Antibody Fv variants against MTH_771

The target was the UPF0047 protein MTH_771 from Methanothermobacter thermautotrophicus.

Target sequence: MKCGVFMEVYTQELPLRTSRRVELIDITSMVSGVLESSGIRNGILNVFSRHSTSAIFINENESRLLSDIESMLEGTVPVDASYGHNAIDNNADSHLRAVLLGGSQTVPVINGSMDLGTWQSIFFAELDGPRNRRIRVSVAGKP

Starting Fv, numbered sequentially along each chain: VH: QVQLVQSGAEVKKPGASVKVSCKAFGYTFIDHEIHWVRQAPGQGLEWVGWIYPKYGDTNYAQKFQGRVTMTRDTSISTAYMELSRLRSDDTAVYYCARMNVYLAALDIWGQGTMVTVSS VL: DIQMTQSPSSVSASVGDRVTIACRASESVDDEVNWYQQRPGKAPQLLIYAASMLHSGVPSRFSGSGSGTDFTLTINSLQPEDFATYYCQQDDASPYTFGGGTKLEIK

Co-folded model of the target and the binder:
């Protein structure tokens, strides 16, 4: 199959400073900035955390809900529990929470914008901070 | 416009304390850290510590642990650094600077506050 | 503490010259190095973050490079307003130490 429309791939690594052990940071504007720089108008966008103790998720940026998400993580994977990994590093809760939330999100790109619903924001979940973190944003599609 | 405005110069005797203020304008104060950096006359920059205004978390260089206290008042978008048991080698310009969490860098600096410690 | 060693401590150059300033970390800091410019009597200003990212409003004649332990700031086609002292800073681990500075003097 040799006859098709050319696709471009644009990727950028972004720094992010986290200030607490568990912190949920709205990165929607950072990610949108990468999309703008890409010049891609239709395709897909992927956001990937390059760290095993952090995660990417999409939900509403509402302060009480964000507190509920943190409470859910503590309730599901408590810090004060017996984990085998803590024999090596004292952060098994952070790894397990990252597994539950997932390390990436993919969003459609339509007419130069992320196809997010009105109440959808992209979050970086710091699960073992404070740290300087790296986020990979990749956009694949057509100008 | 995004800026940090610091309190005025202070002259102190050894053994006293000083409290420097840093008022933020033009951005959401609680979303970024405030770092404090000092510079003795004719010398380089020395990192003192940071505060995260949203929750009040702090981190201090070991050299200042036990002598420095960083606080904030979110209702007036103001950070504070208090240094106690002053000695002559604490004479410096003290800067506050915003750690922009999306850059991981100190992108906005206050004008500096000269603190002179002399007998 | 991570030590940040800058070299040279001072440099004299002419307008239009290319100047390179080095910064070495005592242990790896990945790309977590920032560069600041301080003009006499003024507060520092951010030039470069994440080793190589040019801060908004900074002229394109400034560039940064490096990773791990060895970092450089380069000024191409030096201008009179570039007379200043330049500092690197690591922000990998507390305390977030600065280099000793490089004073750039324009001949």
């Amino acid at each position: 199959m040799k006859c098709g429309v050319f696709m471009e791939v644009y990727t950028q690594e972004l720094p992010l400073r986290t200030s607490r052990r568990v912190e949920l940071i709205d990165i929607t504007s950072m990610v949108s900035g990468v999309l703008e720089s890409s010049g891609i108008r239709n395709g897909i966008l992927n956001v990937f955390s390059r760290h095993s103790t952090s995660a990417i998720f999409i939900n509403e940026n509402e302060s009480r809900l964000l507190s509920d998400i943190e409470s859910m993580l503590e309730g599901t994977v408590p810090v004060d529990a017996s984990y085998g990994h803590n024999a090596i590093d004292n952060n098994a809760d952070s790894h397990l929470r990252a597994v539950l939330l997932g390390g990436s999100q993919t969003v459609p790109v339509i007419n130069g914008s992320m196809d997010l619903g009105t109440w959808q924001s992209i979050f970086f979940a710091e699960l073992d901070g404070p740290r300087n973190r790296r986020i990979r944003v990749s956009v694949a599609g057509k100008p | 416009q995004v800026q940090l405005v610091q309190s005025g110069a202070e002259v102190k005797k050894p053994g006293a304390s000083v409290k420097v203020s840093c008022k933020a304008f033009g951005y959401t104060f609680i979303d970024h850290e405030i770092h404090w950096v000092r510079q003795a006359p004719g010398q380089g920059l020395e990192w003192v510590g940071w505060i995260y205004p949203k929750y009040g978390d702090t981190n201090y260089a070991q050299k200042f642990q036990g002598r420095v206290t960083m606080t904030r008042d979110t209702s007036i978008s103001t950070a504070y650094m208090e240094l106690s048991r002053l000695r002559s080698d604490d004479t410096a310009v003290y800067y506050c600077a915003r750690m922009n969490v999306y850059l991981a860098a100190l992108d906005i600096w206050g004008q500096g506050t000269m603190v002179t410690v002399s007998s | 503490d991570i030590q940040m060693t800058q070299s040279p401590s001072s440099v004299s150059a002419s307008v239009g010259d290319r100047v390179t300033i080095a910064c070495r970390a005592s242990e790896s800091v990945d790309d977590e190095v920032n560069w600041y410019q301080q003009r006499p009597g003024k507060a520092p200003q951010l030039l470069i973050y994440a080793a190589s990212m040019l801060h908004s409003g900074v002229p394109s004649r400034f560039s940064g490079s490096g990773s791990g332990t060895d970092f450089t700031l380069t000024i191409n086609s030096l201008q009179p307003e570039d007379f200043a002292t330049y500092y690197c800073q690591q922000d990998d681990a507390s305390p977030y130490t600065f280099g000793g500075g490089t004073k750039l003097e324009i001949k």

All structures were computer models, and the effects on binding were predicted from them rather than measured.

1. The VL D91T variant was predicted to bind far more weakly than the starting design, the initial running best. In CDR-L3, D91 had hydrogen-bonded to target N132, partly through backbone atoms. With threonine, the Fv could not be placed reliably on the target, so there were no new contacts to explain the loss. The replacement was dropped.

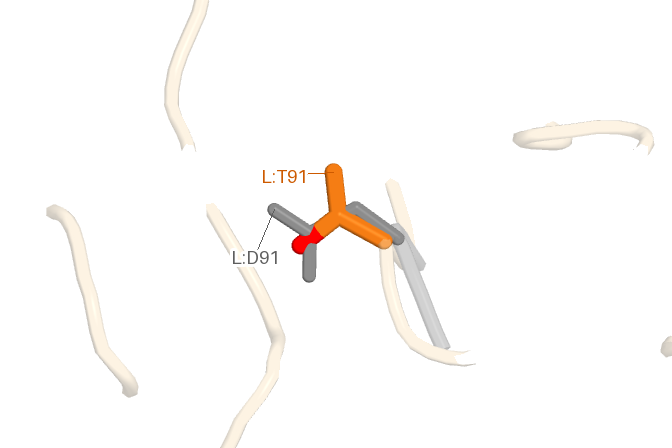
VL D91T, with the old binder laid onto the new pose, the old side chain gray and the new one orange; target residues, blue in the close-ups, are too distant to be drawn here. Only one of the repeated predictions is pictured each time, with dashes for its possible hydrogen bonds; the text follows the consensus of the predictions, so the two can differ.

2. Following VH Y55H in CDR-H2, the modelled complex showed impaired binding. Tyrosine had rested against target R20, and histidine kept that contact and added a hydrogen bond. Elsewhere, VL D30 gained a salt bridge with target R134, and VL A50 met target P15. These gains did not explain the decline, and Y55 stayed.

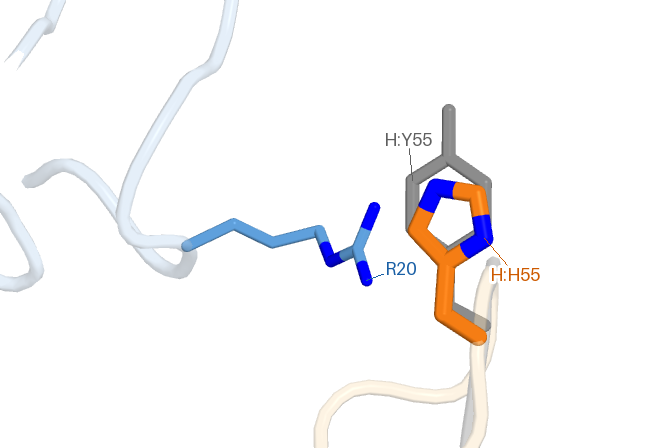
VH Y55H beside target R20.

3. There was reason to expect that VH D57Y made binding far weaker. The CDR-H2 aspartate had formed a salt bridge with target R20, whereas the tyrosine variant had no dependable binding position. Exchanging a small acid for a bulky neutral ring probably cost both charge pairing and fit. D57 was retained.

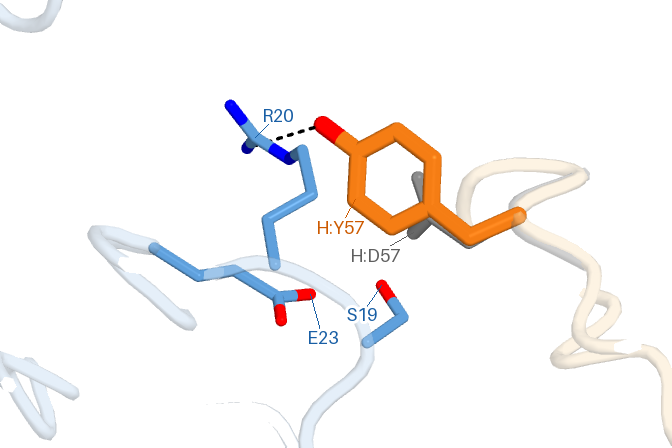
VH D57Y with target S19, R20 and E23, the old binder laid onto the new pose.

4. VL Y96D greatly weakened predicted binding. The CDR-L3 tyrosine had hydrogen-bonded to target R17, and with aspartate the arrangement of the complex became uncertain. An acid can pair with arginine, but this one may have been too short to fill the space left by the ring. The variant was set aside.

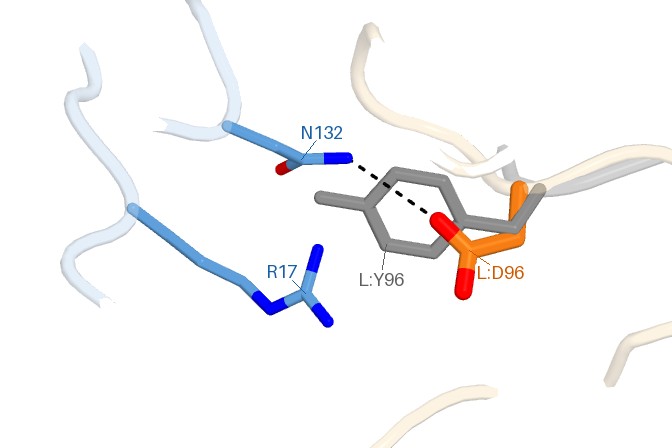
VL Y96D with target R17 and N132, the old binder superimposed on the new pose.

5. The VH M99G variant lost much of its predicted affinity. M99 in CDR-H3 had lain against target R17, and the glycine variant gave no trustworthy model of the complex. Glycine removes the side chain and loosens the backbone, either of which could have unsettled the loop. The starting design remained the running best.

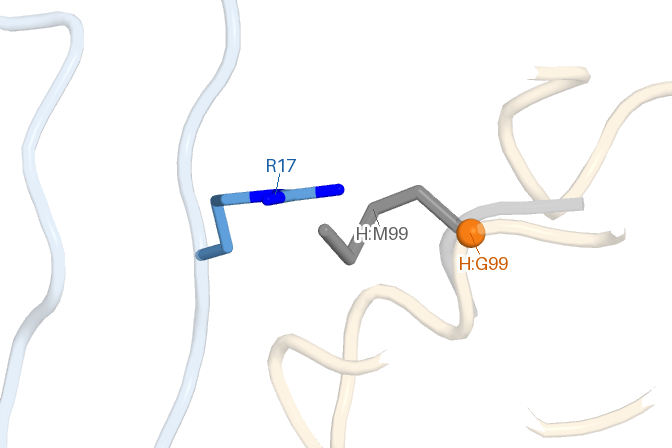
VH M99G beside target R17.

6. When VH Y102F was put into the binder, computed affinity rose. The CDR-H3 tyrosine had nestled against target L16, I25 and M30 and hydrogen-bonded to the backbone of target D26. Phenylalanine gave up that bond but kept the nonpolar contacts. Burying a hydroxyl means stripping water from it, and beside this hydrophobic patch the bond may not have repaid that cost. The variant became the running best.

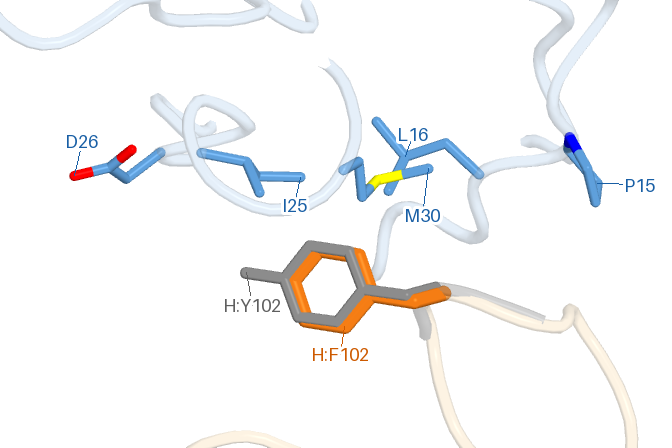
VH Y102F among target P15, L16, I25, D26 and M30.

7. The VH D57W variant was expected to bind far more weakly than the running best. It removed the acid that paired with target R20, and no convincing binding position emerged. Like tyrosine, tryptophan is large and uncharged, so these variants could not separate the cost of lost charge from that of added bulk. D57 stayed.

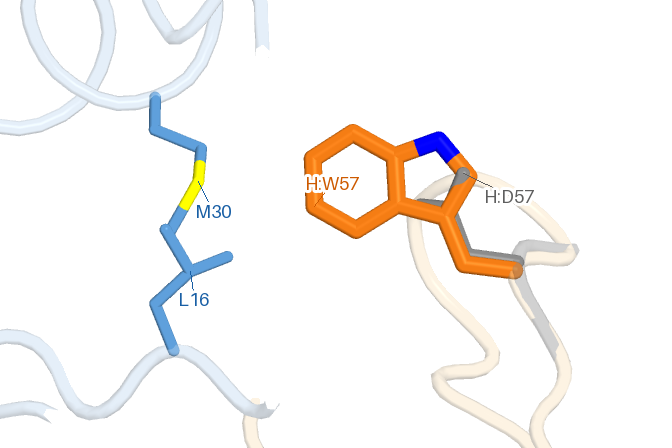
VH D57W with target L16 and M30, the old binder overlaid on the new pose.

8. Following VL D31K in CDR-L1, the modelled complex showed improved binding. Aspartate had formed a salt bridge with target R134 but also sat near the negative charge of target E13. Lysine made a backbone hydrogen bond to R134 instead. Relief of the repulsion from E13 plausibly outweighed the lost salt bridge, and K31 was carried forward.

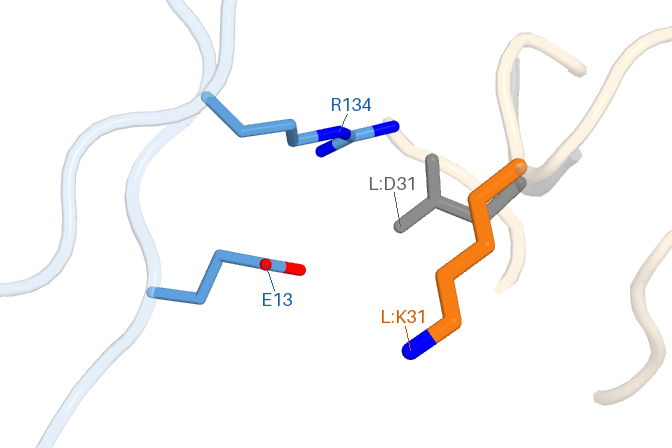
VL D31K with target E13 and R134.

9. There was reason to expect that VL E32D made binding stronger. In the running best, this CDR-L1 glutamate had touched and hydrogen-bonded to target N132 and formed a salt bridge with target R134. Aspartate kept the packing and the salt bridge without the hydrogen bond. The contacts alone did not explain the gain, though a shorter side chain may have sacrificed less freedom on binding. D32 joined the running best.

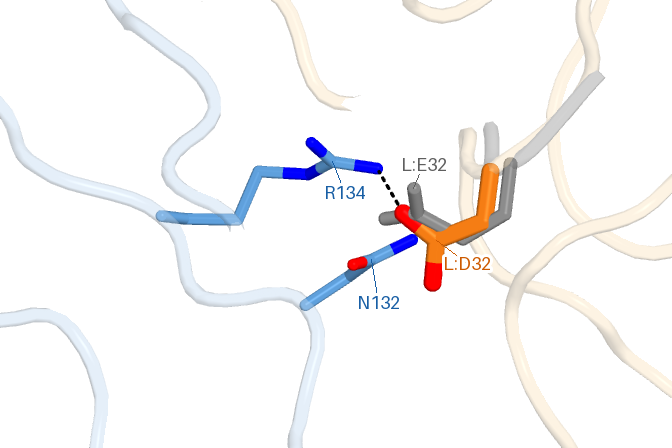
VL E32D with target N132 and R134.

10. VH Y55H together with VL D92H had little effect on predicted binding. VH H55 leaned on target R20 as tyrosine had, and VL position 92 in CDR-L3 only grazed target N132 with either side chain. VL D30 gained contact with target R134, while VH V101 lost its packing with target R17 and VH F102 with target I25. Neither replacement was kept.

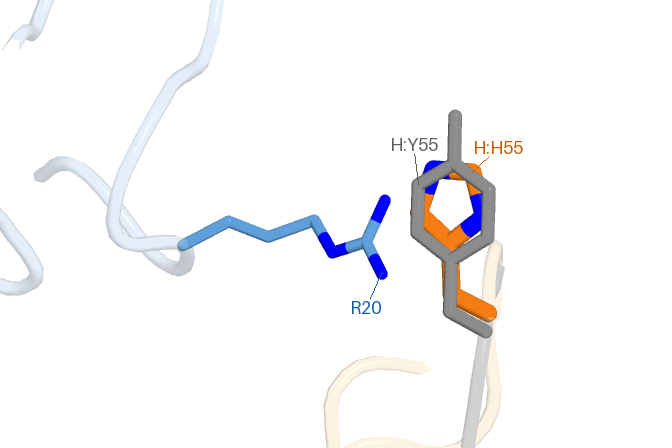
VH Y55H beside target R20.

11. The variant with VH Y55H and VH V101T roughly kept its predicted affinity. Histidine added a hydrogen bond to the existing contact with target R20. In CDR-H3, threonine preserved valine's backbone-to-backbone hydrogen bond with target R17, while its packing shifted from R17 to target I25. A main-chain bond needs no particular side chain, which may explain why the similarly shaped threonine was tolerated. The running best was unchanged.

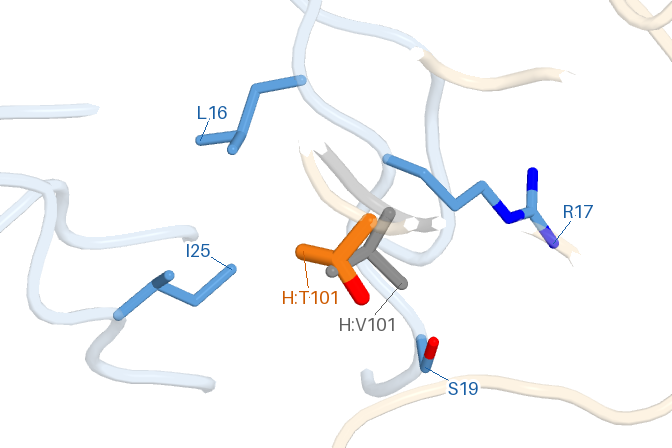
VH V101T with target L16, R17, S19 and I25.

12. When VH Y55Q and VL D91T were put into the binder, computed affinity fell. Glutamine stayed against target R20 and added a hydrogen bond, while threonine reproduced aspartate's hydrogen bonding to target N132. VH D57 gained packing with R20, and VL D30 with target R134. However, VH V101 and F102 lost packing with target R17 and I25, respectively. The same losses had been tolerated in variant 10, so the cause was unclear, and neither replacement could be blamed alone. Both were dropped.

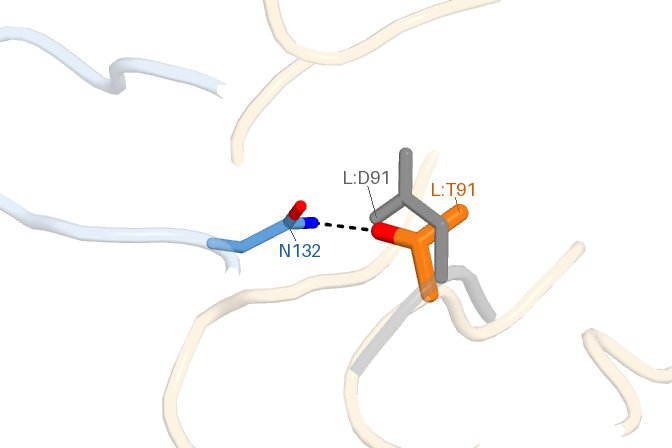
VL D91T beside target N132.

13. The VH L106F variant was predicted to bind on par with the running best. Neither side chain at this CDR-H3 position touched the target consistently, which probably accounted for the tolerance. Elsewhere, VH W50 gained packing with target S19, and VL Y96 lost packing with target R17. L106 was retained.

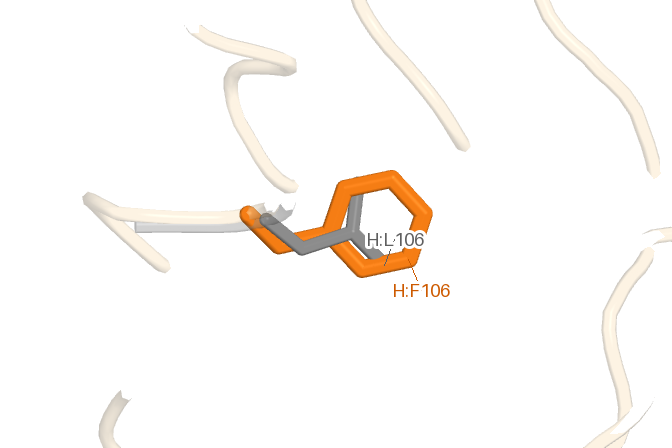
VH L106F, with no target residue close enough to be drawn.

14. Following VH E33N in CDR-H1, the modelled complex showed essentially unchanged binding. Glutamate had lain against target R17 and S19, with a salt bridge to the former and a hydrogen bond to the latter. Asparagine kept only the hydrogen bond. New contacts may have compensated: VH Y52 against target E23, VH A104 against target P15, and a hydrogen bond from VL D32 to target N132. E33 stayed.

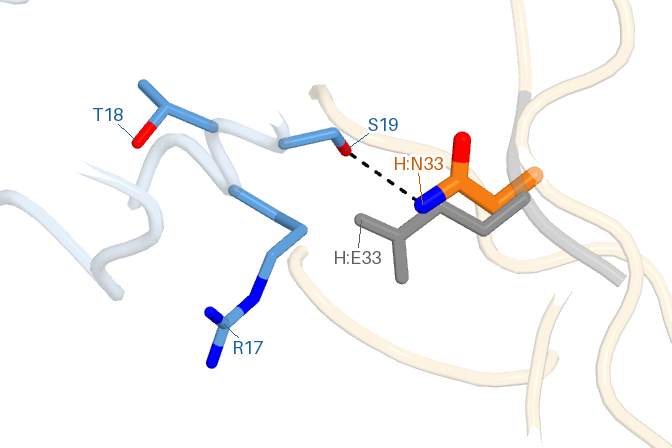
VH E33N with target R17, T18 and S19.

15. There was reason to expect that VH Y55H alone made binding neither stronger nor weaker. Histidine again kept tyrosine's contact with target R20 and added a hydrogen bond, and VH D57 also settled against that arginine. The same replacement had been unfavorable in the starting design, so its effect apparently depended on the rest of the binder. It was not adopted.

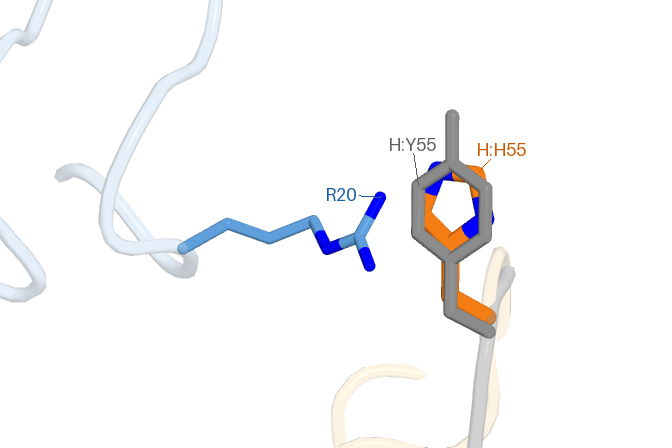
VH Y55H beside target R20.

16. VH V101T together with VL D91T slightly improved predicted binding. VH T101 kept the main-chain hydrogen bond with target R17 but lacked valine's packing there, and VL T91 preserved the hydrogen bonding to target N132. These contacts did not explain the small gain, which could not be assigned to either replacement. The contrast with variant 1 suggested that tolerance of T91 depended on the surrounding sequence. Both replacements entered the running best.

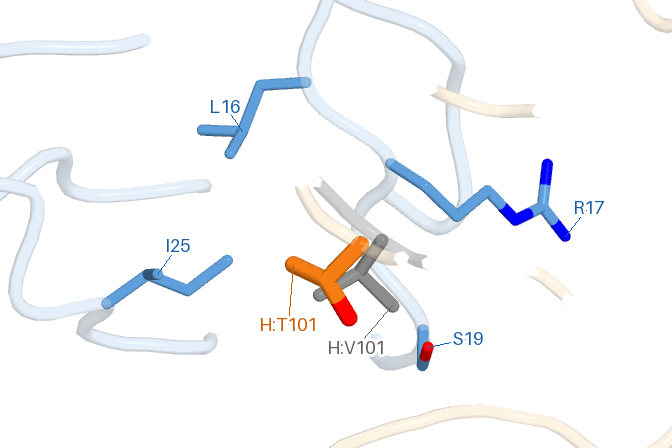
VH V101T with target L16, R17, S19 and I25.

17. The variant with VH Y55H and VL Y96F held about the same predicted affinity. Histidine remained against target R20 and added a hydrogen bond. Phenylalanine lost tyrosine's hydrogen bond to target R17 but still lay against it. Taken with VL Y96D, this suggested that the ring mattered more than its hydroxyl, although the histidine could have masked a cost. Neither replacement was kept.

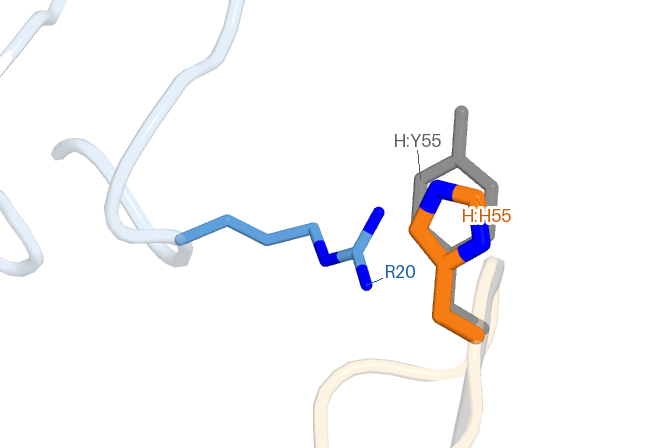
VH Y55H beside target R20.

The best design overall was variant 16, which carried VH V101T and Y102F with VL D31K, E32D and D91T. It was predicted to bind far better than the starting design, and its interface was modelled with confidence.

Final Fv: VH: QVQLVQSGAEVKKPGASVKVSCKAFGYTFIDHEIHWVRQAPGQGLEWVGWIYPKYGDTNYAQKFQGRVTMTRDTSISTAYMELSRLRSDDTAVYYCARMNTFLAALDIWGQGTMVTVSS VL: DIQMTQSPSSVSASVGDRVTIACRASESVDKDVNWYQQRPGKAPQLLIYAASMLHSGVPSRFSGSGSGTDFTLTINSLQPEDFATYYCQQTDASPYTFGGGTKLEIK

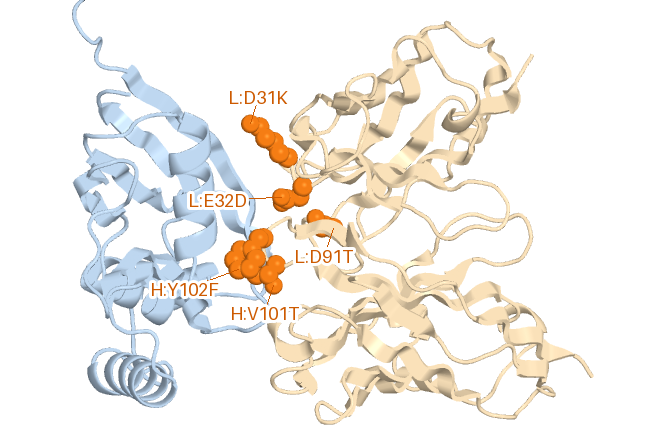
The whole final complex, with the target pale blue, the binder pale orange and the side chains that differ from the start as orange spheres.

In VH, the predictions favored a nonpolar ring at position 102 against target L16, I25 and M30, and a small acid at 57 paired with target R20. VH Y55 also lay against R20, where histidine offered no advantage, and the unvaried VH Y52 contacted target S19, R20 and E23. Around target R17, the predictions favored methionine at VH 99, an aromatic ring at VL 96, and valine or threonine at VH 101 with its main-chain hydrogen bond intact. VH 33 accepted either glutamate or asparagine, both of which bonded to target S19.

Elsewhere in VL, the predictions favored lysine at 31, which formed a salt bridge with target E13 in the final model, and a short acid at 32 beside target N132 and R134. VL 91 supplied hydrogen bonds to N132, but threonine served there only in some sequence backgrounds. The models argued against bulky aromatics at VH 57, glycine at VH 99, aspartate at VL 96 and a negative charge near target E13. Overall, they rewarded matched charges and preserved packing more consistently than added hydrogen bonds.